# Substitutions in a Minibinder Against the Bacterial Protein TsaE

The target is the bacterial tRNA threonylcarbamoyladenosine biosynthesis protein TsaE; the sequence used may be one domain of it.

Target sequence: MPLTLALSPREEQQEFISTSPEETCHLAAQLAAALQPGDCLLLIGELGVGKTTFVQGLAQGLGVTERVRSPTFVLMHEYHGRVPLYHFDAYRIHKVDELREIGFEDIVRSQGITVIEWGEKTEELLPQGCWRIYIELLPEQRRRIRIERPQAPRT

Starting binder sequence, 87 residues: MTRITFDVEVRPAEGFPDRVVVRLTMRRTSESFSSRVTFIPLLTPVETPDGLRLEIDPDPDADEEERRMRRAIQEAFRRFLRERGRR

The predicted pose of the binder on its target:
């Protein structure tokens, strides 16, 4: 079953069941086509659930040719596609000032795409409105993936 | 044949006087393509029997590219120390 992202500008969220890393990557690549320069995404899920696979799909959708890697000691990765892709991993951050030290605030306000794993600690530094991607492990190596669009302003 | 090079810069962390920011750019080139990626860790120097080194957790599953990356970081840190010690 191919997964198809169909969020219109009015839809707030969509949910999928992924049965393989390939399906997760394909879904993320579709999302990349809907992103605008400057967009920020929070990846939310437990360790090992597939967040790096999702980042690989985003990278592929943005035309990044380097393999996405996640060495545990690195806070930020910069990849080069049609726009820069900034990948932050905040798992081991104890203080938000650690992110400030590497220019996080300027990066999230840039014209690149920013994706943040473990981003709960970073919300106070973010511009208003981010995509939220929830990934949960299900039985038989499946994943539930929920994609939430940034909240539209009330009128 | 694919060639990998590392360009590594080390600077003191402003808000963490006992730490450094490392900016490592890995470039991959061949006859048909060229690409790059930049990695930025925030690292703490620690005393070892071989002198002051940046603390990086071991990874027994690291591939050769990552092992080269780790070595390039430590070499850049040694240069950083020499330059500051000579001033």
């Amino acid at each position: 079953m191919p997964l198809t992202l169909a969020l219109s500008p009015r839809e707030e969220q969509q949910e999928f069941i992924s049965t393989s890393p390939e399906e997760t990557c394909h879904l993320a690549a579709q999302l990349a086509a809907a992103l605008q320069p400057g967009d920020c995404l929070l990846l939310i899920g437990e360790l090992g659930v597939g967040k790096t696979t999702f980042v690989q799909g985003l990278a592929q959708g943005l035309g990044v040719t380097e393999r996405v890697r996640s060495p545990t000691f690195v806070l930020m990765h910069e990849y080069h596609g049609r726009v820069p892709l900034y990948h932050f991993d905040a798992y081991r951050i104890h203080k938000v000032d650690e992110l400030r030290e590497i220019g996080f605030e300027d990066i999230v306000r840039s014209q690149g795409i920013t994706v943040i794993e473990w981003g709960e600690k970073t919300e106070e530094l973010l511009p208003q409105g981010c995509w939220r991607i929830y990934i949960e492990l299900l039985p038989e190596q499946r994943r539930r993936i929920r994609i939430e669009r940034p909240q539209a302003p009330r009128t | 044949m694919t060639r990998i090079t590392f360009d590594v810069e080390v600077r003191p962390a402003e808000g963490f006087p006992d730490r450094v920011v490392v900016r490592l750019t890995m470039r991959r080139t061949s006859e048909s393509f060229s690409s790059r990626v930049t990695f930025i860790p925030l690292l703490t120097p620690v005393e070892t029997p071989d002198g002051l080194r940046l603390e990086i957790d071991p990874d027994p599953d690291a591939d050769e590219e990552e092992r080269r990356m780790r070595r390039a970081i430590q070499e850049a840190f040694r240069r950083f120390l020499r330059e500051r010690g000579r001033r």

The structures are computed models, and the direction of each change in binding was likewise predicted by computation, with no measurement to confirm it.

1. The first design carries the substitution Ile56→Leu, in a loop of the binder. It ranks worse than the starting design, which remains the best design so far. Ile56 packs on the target's Phe73, and Leu56 does the same. The only contact lost is a distant one, between the binder's Val21 and the target's Ile102. The two side chains are equally greasy and equal in size, so the contacts give little reason for the drop; the different branching of leucine may fit less well.

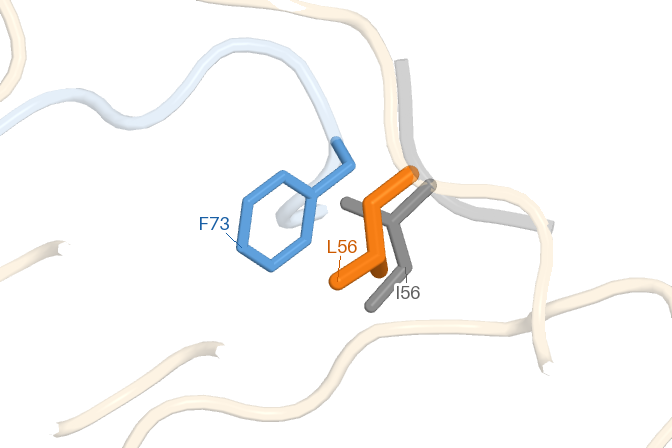
Close-up of Ile56→Leu with the target's Phe73; the old side chain is gray, the new one orange and the target blue. These views use one predicted model apiece and draw its polar contacts as dashes; a bond that most other predictions lack is treated as absent in the text.

2. Glu66→Asp shortens an acidic side chain in the binder's first helix. The substitution is expected to hurt binding, and the starting design is kept. Glu66 has only slight contact with the target's Arg69, Pro71 and Phe73, whereas Asp66 forms a salt bridge with Arg69. The binder's Pro41 also gains packing on the target's Val74. On contacts alone this should look like a gain, so the modelled interface does not explain the result.

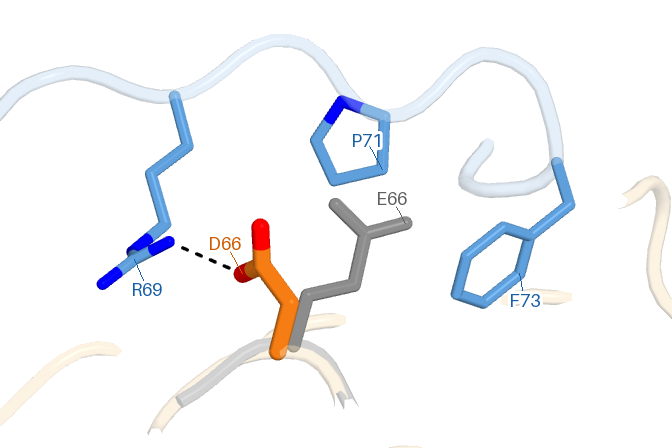
Close-up of Glu66→Asp with the target's Arg69, Pro71 and Phe73.

3. In the next design, Phe16→Tyr adds a hydroxyl group to an aromatic ring in a binder loop. By the score it is inferior to the best design so far, still the starting one. Phe16 packs on the target's Asp97 and Glu98; Tyr16 keeps both contacts and adds Glu101. At the same time, the binder's Arg11 loses its salt bridge with that same Glu101. Losing a charge pair for a little extra packing may account for the poorer rank.

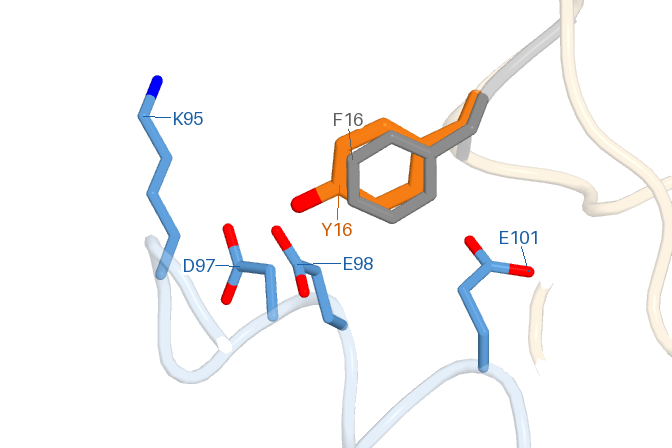
Close-up of Phe16→Tyr with the target's Lys95, Asp97, Glu98 and Glu101.

4. Asp63→Glu lengthens an acidic loop residue by one carbon while keeping its charge. This design ranks far worse, and the starting design stays in place. Asp63 makes a salt bridge with the target's Arg69, but Glu63 holds no steady contact with the target. Elsewhere, the binder's Ile40 loses its backbone pairing with the target's Leu75, and Val21 its packing on Ile102, while Phe39 gains packing on Pro71. The longer side chain probably does not suit the space in which the shorter one meets Arg69.

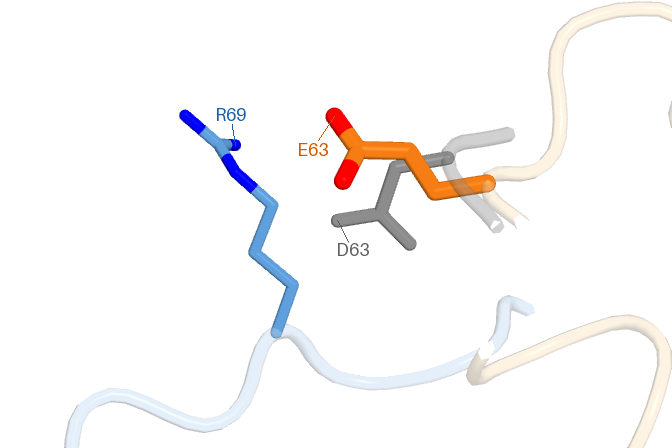
Close-up of Asp63→Glu with the target's Arg69.

5. Glu14→Asn replaces a charged loop residue with a neutral one. The predicted binding is essentially unchanged, and the starting design is carried forward. Residue 14 meets the target through its own backbone, which hydrogen-bonds to Glu101 both before and after. As the side chain makes no listed contact in either case, its identity would be expected to matter little.

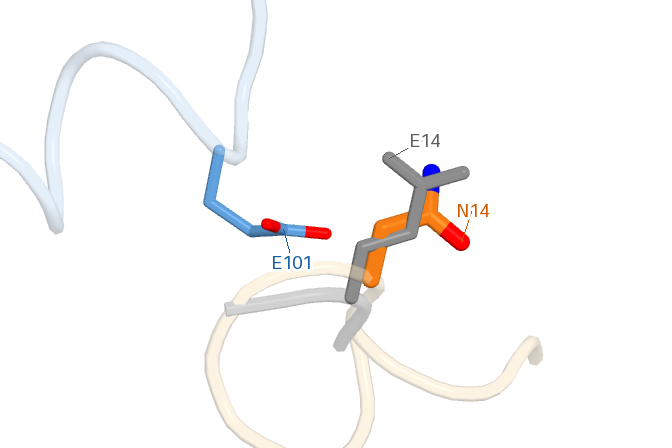
Close-up of Glu14→Asn with the target's Glu101.

6. The substitution Arg28→Asn removes a long, positively charged side chain from the binder's second strand. It is predicted to diminish binding, so the starting design remains the reference. Arg28 forms a salt bridge with the target's Glu66, while the shorter, neutral Asn28 has only marginal contact with it. The binder's Phe39 and Met69 both gain packing on the target's Pro71, but this does not rescue the rank. The loss of a charge pair is the likely reason.

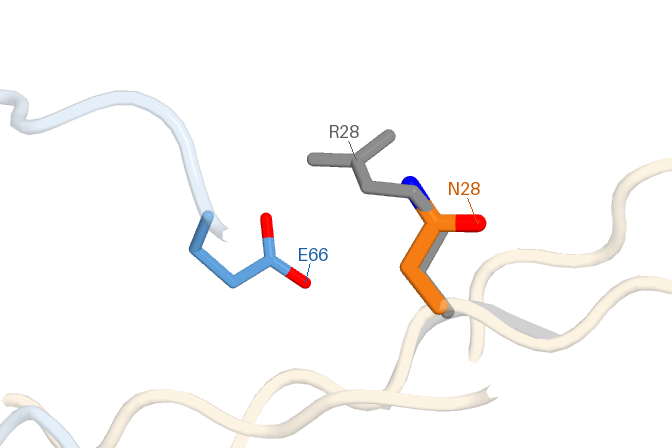
Close-up of Arg28→Asn with the target's Glu66.

7. Glu65→Arg reverses the charge of a residue in the binder's first helix. The design ranks far worse and is not carried forward. Glu65 forms a salt bridge with the target's Arg69. The model does not place Arg65 reliably, so its new contacts cannot be described. A positive side chain introduced near a positive target residue would be expected to be repelled, which fits the large loss.

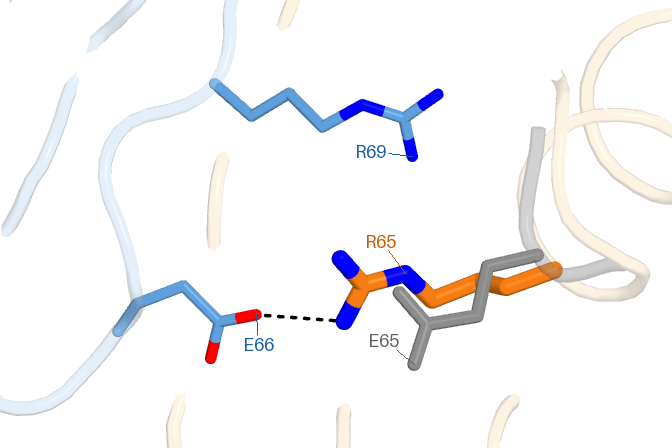
Close-up of Glu65→Arg with the target's Glu66 and Arg69.

8. Asp63→Asn returns to the loop position of the fourth design, this time keeping nearly the same size and removing the charge. Again the design ranks far worse, leaving the starting design in place. The salt bridge between Asp63 and the target's Arg69 disappears, and Asn63 finds no lasting contact. As with Glu63, Ile40 loses its backbone pairing with the target's Leu75 and Val21 its packing on Ile102. Taken together, the two designs suggest that both the negative charge and the short length matter here.

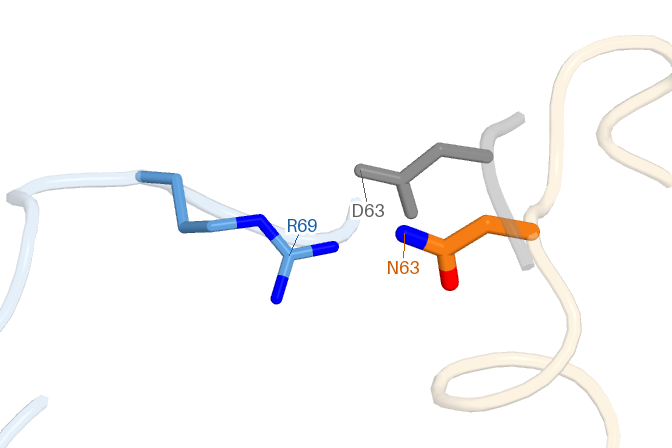
Close-up of Asp63→Asn with the target's Arg69.

9. Phe39→Tyr adds a hydroxyl group to an aromatic residue in the binder's third strand. This design ranks better than the starting one and becomes the best design so far. Phe39 packs on the target's Val74 and His77; Tyr39 retains both and also packs on Pro71. The ring is kept, and the slightly larger, more polar side chain may make fuller use of this mixed surface.

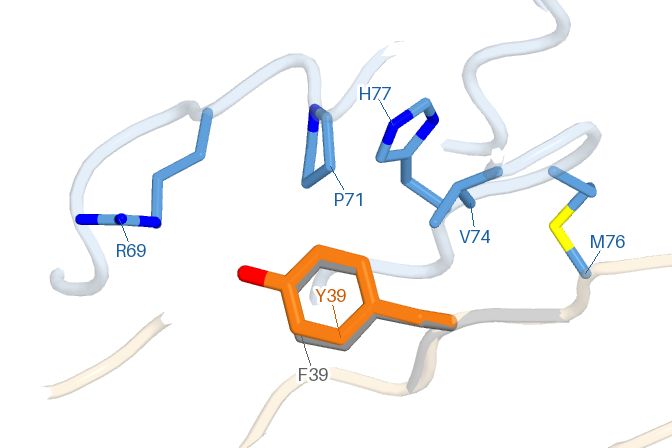
Close-up of Phe39→Tyr with the target's Arg69, Pro71, Val74, Met76 and His77.

10. Built on the Tyr39 design, the next one carries Thr38→Ile in the same strand. It is far inferior by the score, and the Tyr39 design is retained. Thr38 pairs backbone to backbone with the target's Glu78. Ile38 loses that pairing and instead packs on Val74 and His77, and the whole binder shifts on the target. Binder residues Ala13, Gly15 and Phe16 all lose contacts with Glu101, while the binder's Glu66 gains packing on Pro71. The bulkier, greasy side chain is probably poorly compatible with the original strand pairing.

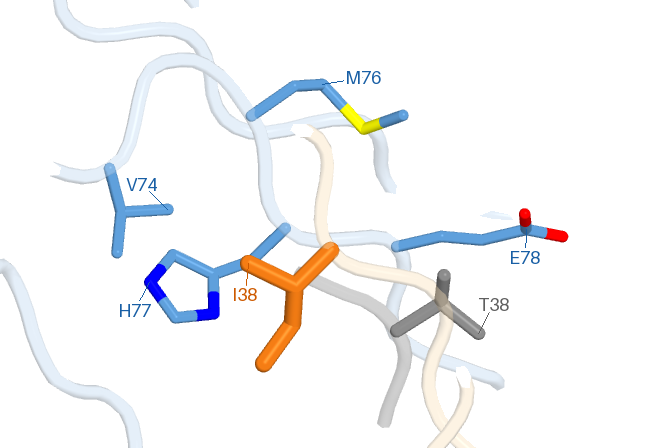
Close-up of Thr38→Ile with the target's Val74, Met76, His77 and Glu78.

11. Ile40→Pro places a proline in the middle of the binder's third strand. The substitution is expected to hurt binding badly, and the Tyr39 design stays the best. Ile40 pairs through its backbone with the target's Leu75 and Met76 and packs on Met76 and Ile102. Pro40 loses all of this and packs on Phe73 instead. Also gone are the salt bridge from the binder's Arg23 to the target's Glu78 and the hydrogen bond from Arg36 to His80. Proline has no backbone hydrogen to offer within a chain, which likely undermines the strand pairing.

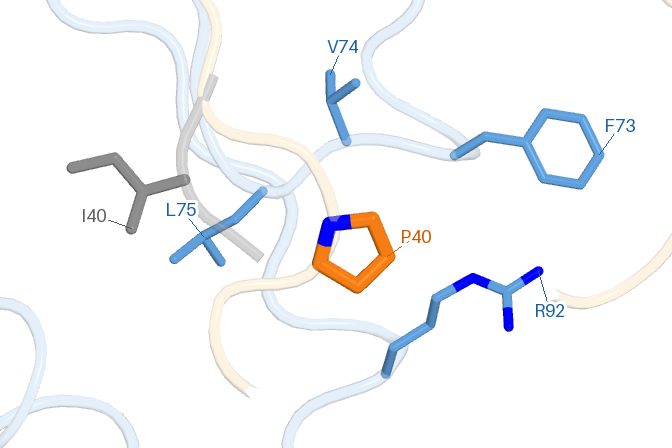
Close-up of Ile40→Pro, with the old binder laid onto the new pose, and the target's Phe73, Val74, Leu75 and Arg92.

12. Met26→Phe puts an aromatic ring in the binder's second strand. The design ranks worse, and the Tyr39 design is kept. Met26 hardly meets the target's Glu66, whereas Phe26 packs against it. Two other binder residues gain packing, Phe33 on Thr65 and Glu66 on Pro71, but Ser35 loses its packing on the target's Glu66. A large greasy ring is an uneasy partner for a charged side chain, which may be why more contact brings no predicted benefit.

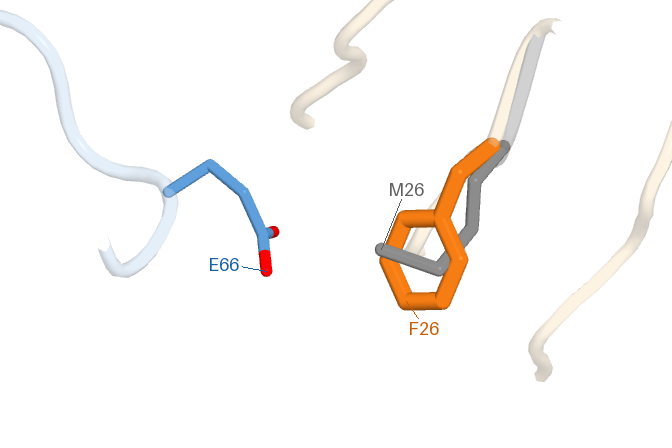
Close-up of Met26→Phe with the target's Glu66.

13. With Met69→Glu, a greasy residue in the binder's first helix becomes acidic. This is predicted to diminish binding, and the Tyr39 design remains the best. Met69 has only slight contact with the target's Phe73, while Glu69 forms a salt bridge with the target's Arg69. Tyr39 gains a hydrogen bond to that arginine, and the binder's Glu65 gains a salt bridge with Arg67. In exchange, Asp63 loses its salt bridge with Arg69. The new acid may compete with Asp63 for the same partner.

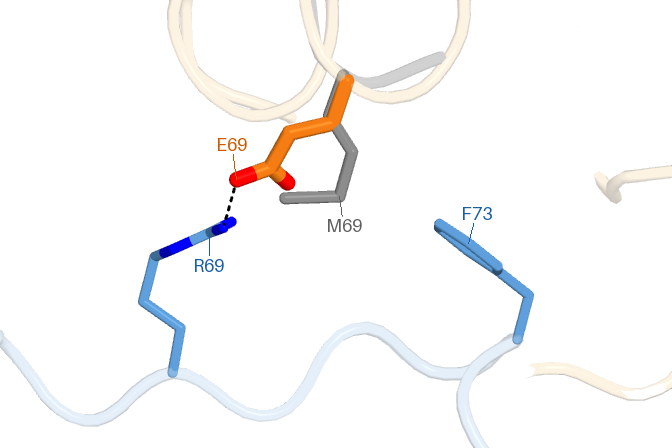
Close-up of Met69→Glu with the target's Arg69 and Phe73.

14. Met69→Trp tries a large aromatic side chain at the same helix position. It too ranks worse than the Tyr39 design, which is carried forward. Trp69 packs on the target's Pro71 and Phe73, far more contact than Met69 makes. However, the binder's Arg70 and Ile73 both lose their packing on Phe73. The bulky ring seems to displace its neighbors rather than add to them.

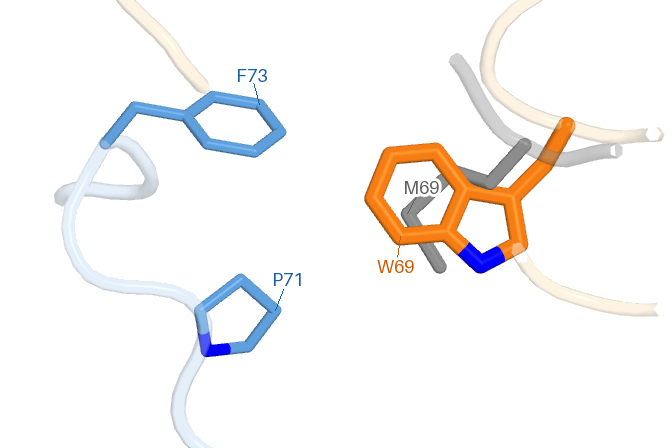
Close-up of Met69→Trp with the target's Pro71 and Phe73.

15. Ile56→Met revisits the loop position of the first design with an unbranched side chain. Its score is about level with that of the Tyr39 design, which stays the best. Met56 packs on the target's Phe73 just as Ile56 does. The binder's Glu66 loses a salt bridge with the target's Arg69, with no clear effect on the rank. Methionine is flexible and greasy, which may let it stand in for isoleucine here.

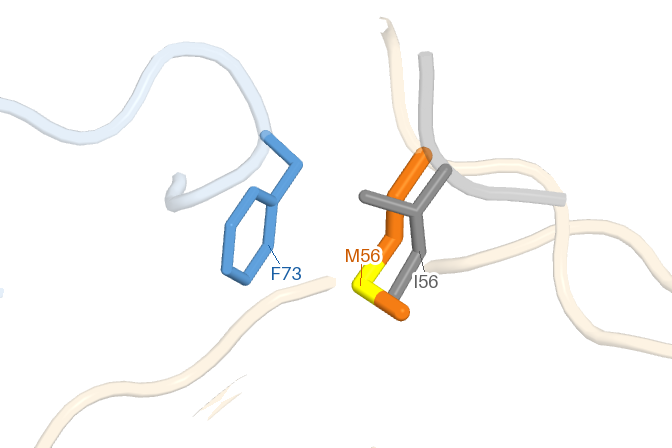
Close-up of Ile56→Met with the target's Phe73.

16. Gly15→Arg gives a long, positively charged side chain to a loop residue that had none. The design is predicted to boost binding and replaces the Tyr39 design as the best so far, carrying both substitutions. Gly15 offers only a backbone hydrogen bond to the target's Glu101. Arg15 keeps that bond and adds a salt bridge with Glu101, a side-chain hydrogen bond to the backbone of Arg100, and packing on Asp97 and Arg100. The binder's Glu66 loses its salt bridge with the target's Arg69. Positive charge beside acidic target residues is a plausible source of the gain.

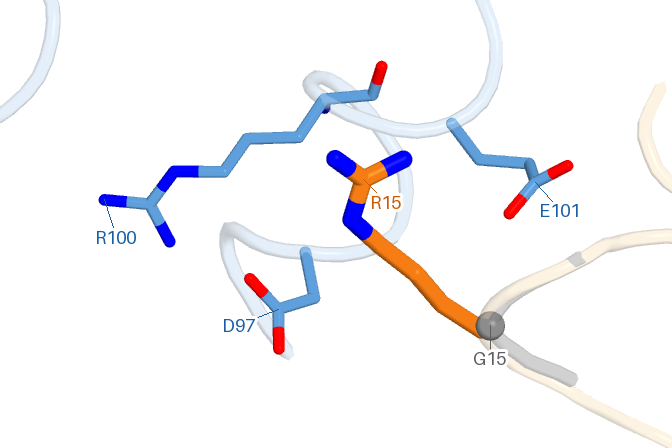
Close-up of Gly15→Arg with the target's Asp97, Arg100 and Glu101.

17. Asp57→Pro, made on the design with Tyr39 and Arg15, replaces an acidic loop residue with a rigid, uncharged one. The two designs rank about the same, and the one with Asp57 is kept. Asp57 forms a salt bridge with the target's Arg92; Pro57 loses it and only grazes Phe73. This salt bridge therefore appears to contribute little to the predicted binding.

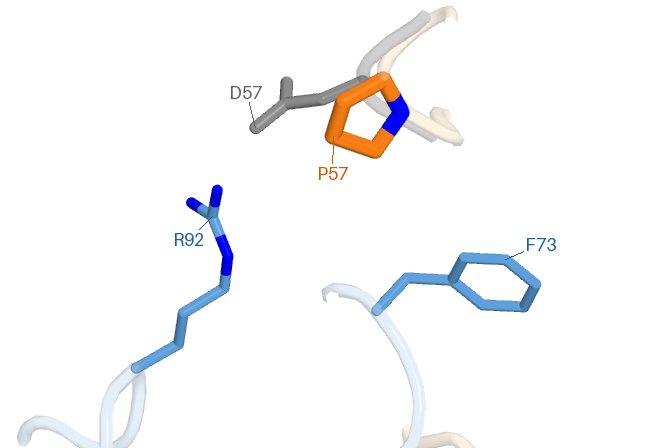
Close-up of Asp57→Pro with the target's Phe73 and Arg92.

The best design overall is the one from the sixteenth trial, with Phe39→Tyr and Gly15→Arg. It ranks far better than the starting design, and its interface is modelled with confidence.

Final binder sequence: MTRITFDVEVRPAERFPDRVVVRLTMRRTSESFSSRVTYIPLLTPVETPDGLRLEIDPDPDADEEERRMRRAIQEAFRRFLRERGRR

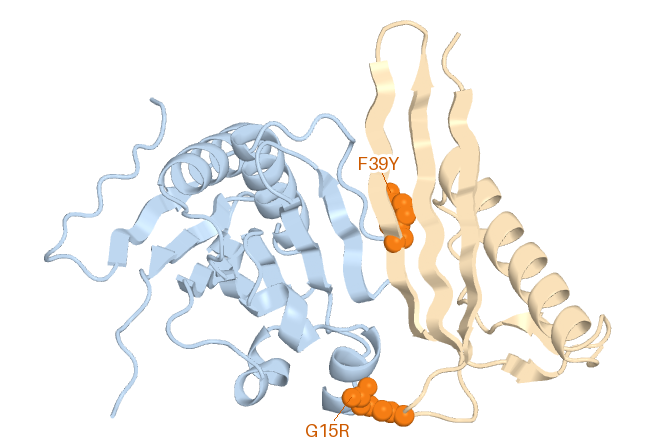
The whole final complex, with the target pale blue, the binder pale orange and the side chains that differ from the start shown as orange spheres.

**What this target wants from a binder**

The predictions favor a binder that pairs a strand with the target's own strand at Leu75 to Glu78. Binder positions 38 and 40 carry that pairing. Thr38 and Ile40 serve it, and the large losses with Ile38 and Pro40 advise against proline at position 40 and against isoleucine at position 38. Between them, position 39 favors an aromatic side chain with some polarity, since tyrosine outranks phenylalanine.

Charge needs to be matched by region. Near the target's Arg69, the binder wants acid: Asp63 is sensitive to both length and charge, and reversing the charge of Glu65 is costly. More acid is not automatically better, as Glu69 and Asp66 each gain a salt bridge yet rank worse. Near the target's Glu101 and Glu66, the binder wants positive charge, supplied by Arg15 and Arg28. Not every salt bridge counts equally, because the one from Asp57 to Arg92 can be lost at little predicted cost.

Around the target's Phe73, position 56 accepts isoleucine or methionine, with leucine ranking lower for reasons the contacts do not show. Added bulk is a risk: Trp69 and Phe26 gain packing of their own while neighboring residues lose theirs, and both rank worse. Tyr16 also ranks worse than Phe16, so a hydroxyl that suits position 39 does not suit every aromatic position. Position 14, which works through its backbone, tolerates a change from glutamate to asparagine.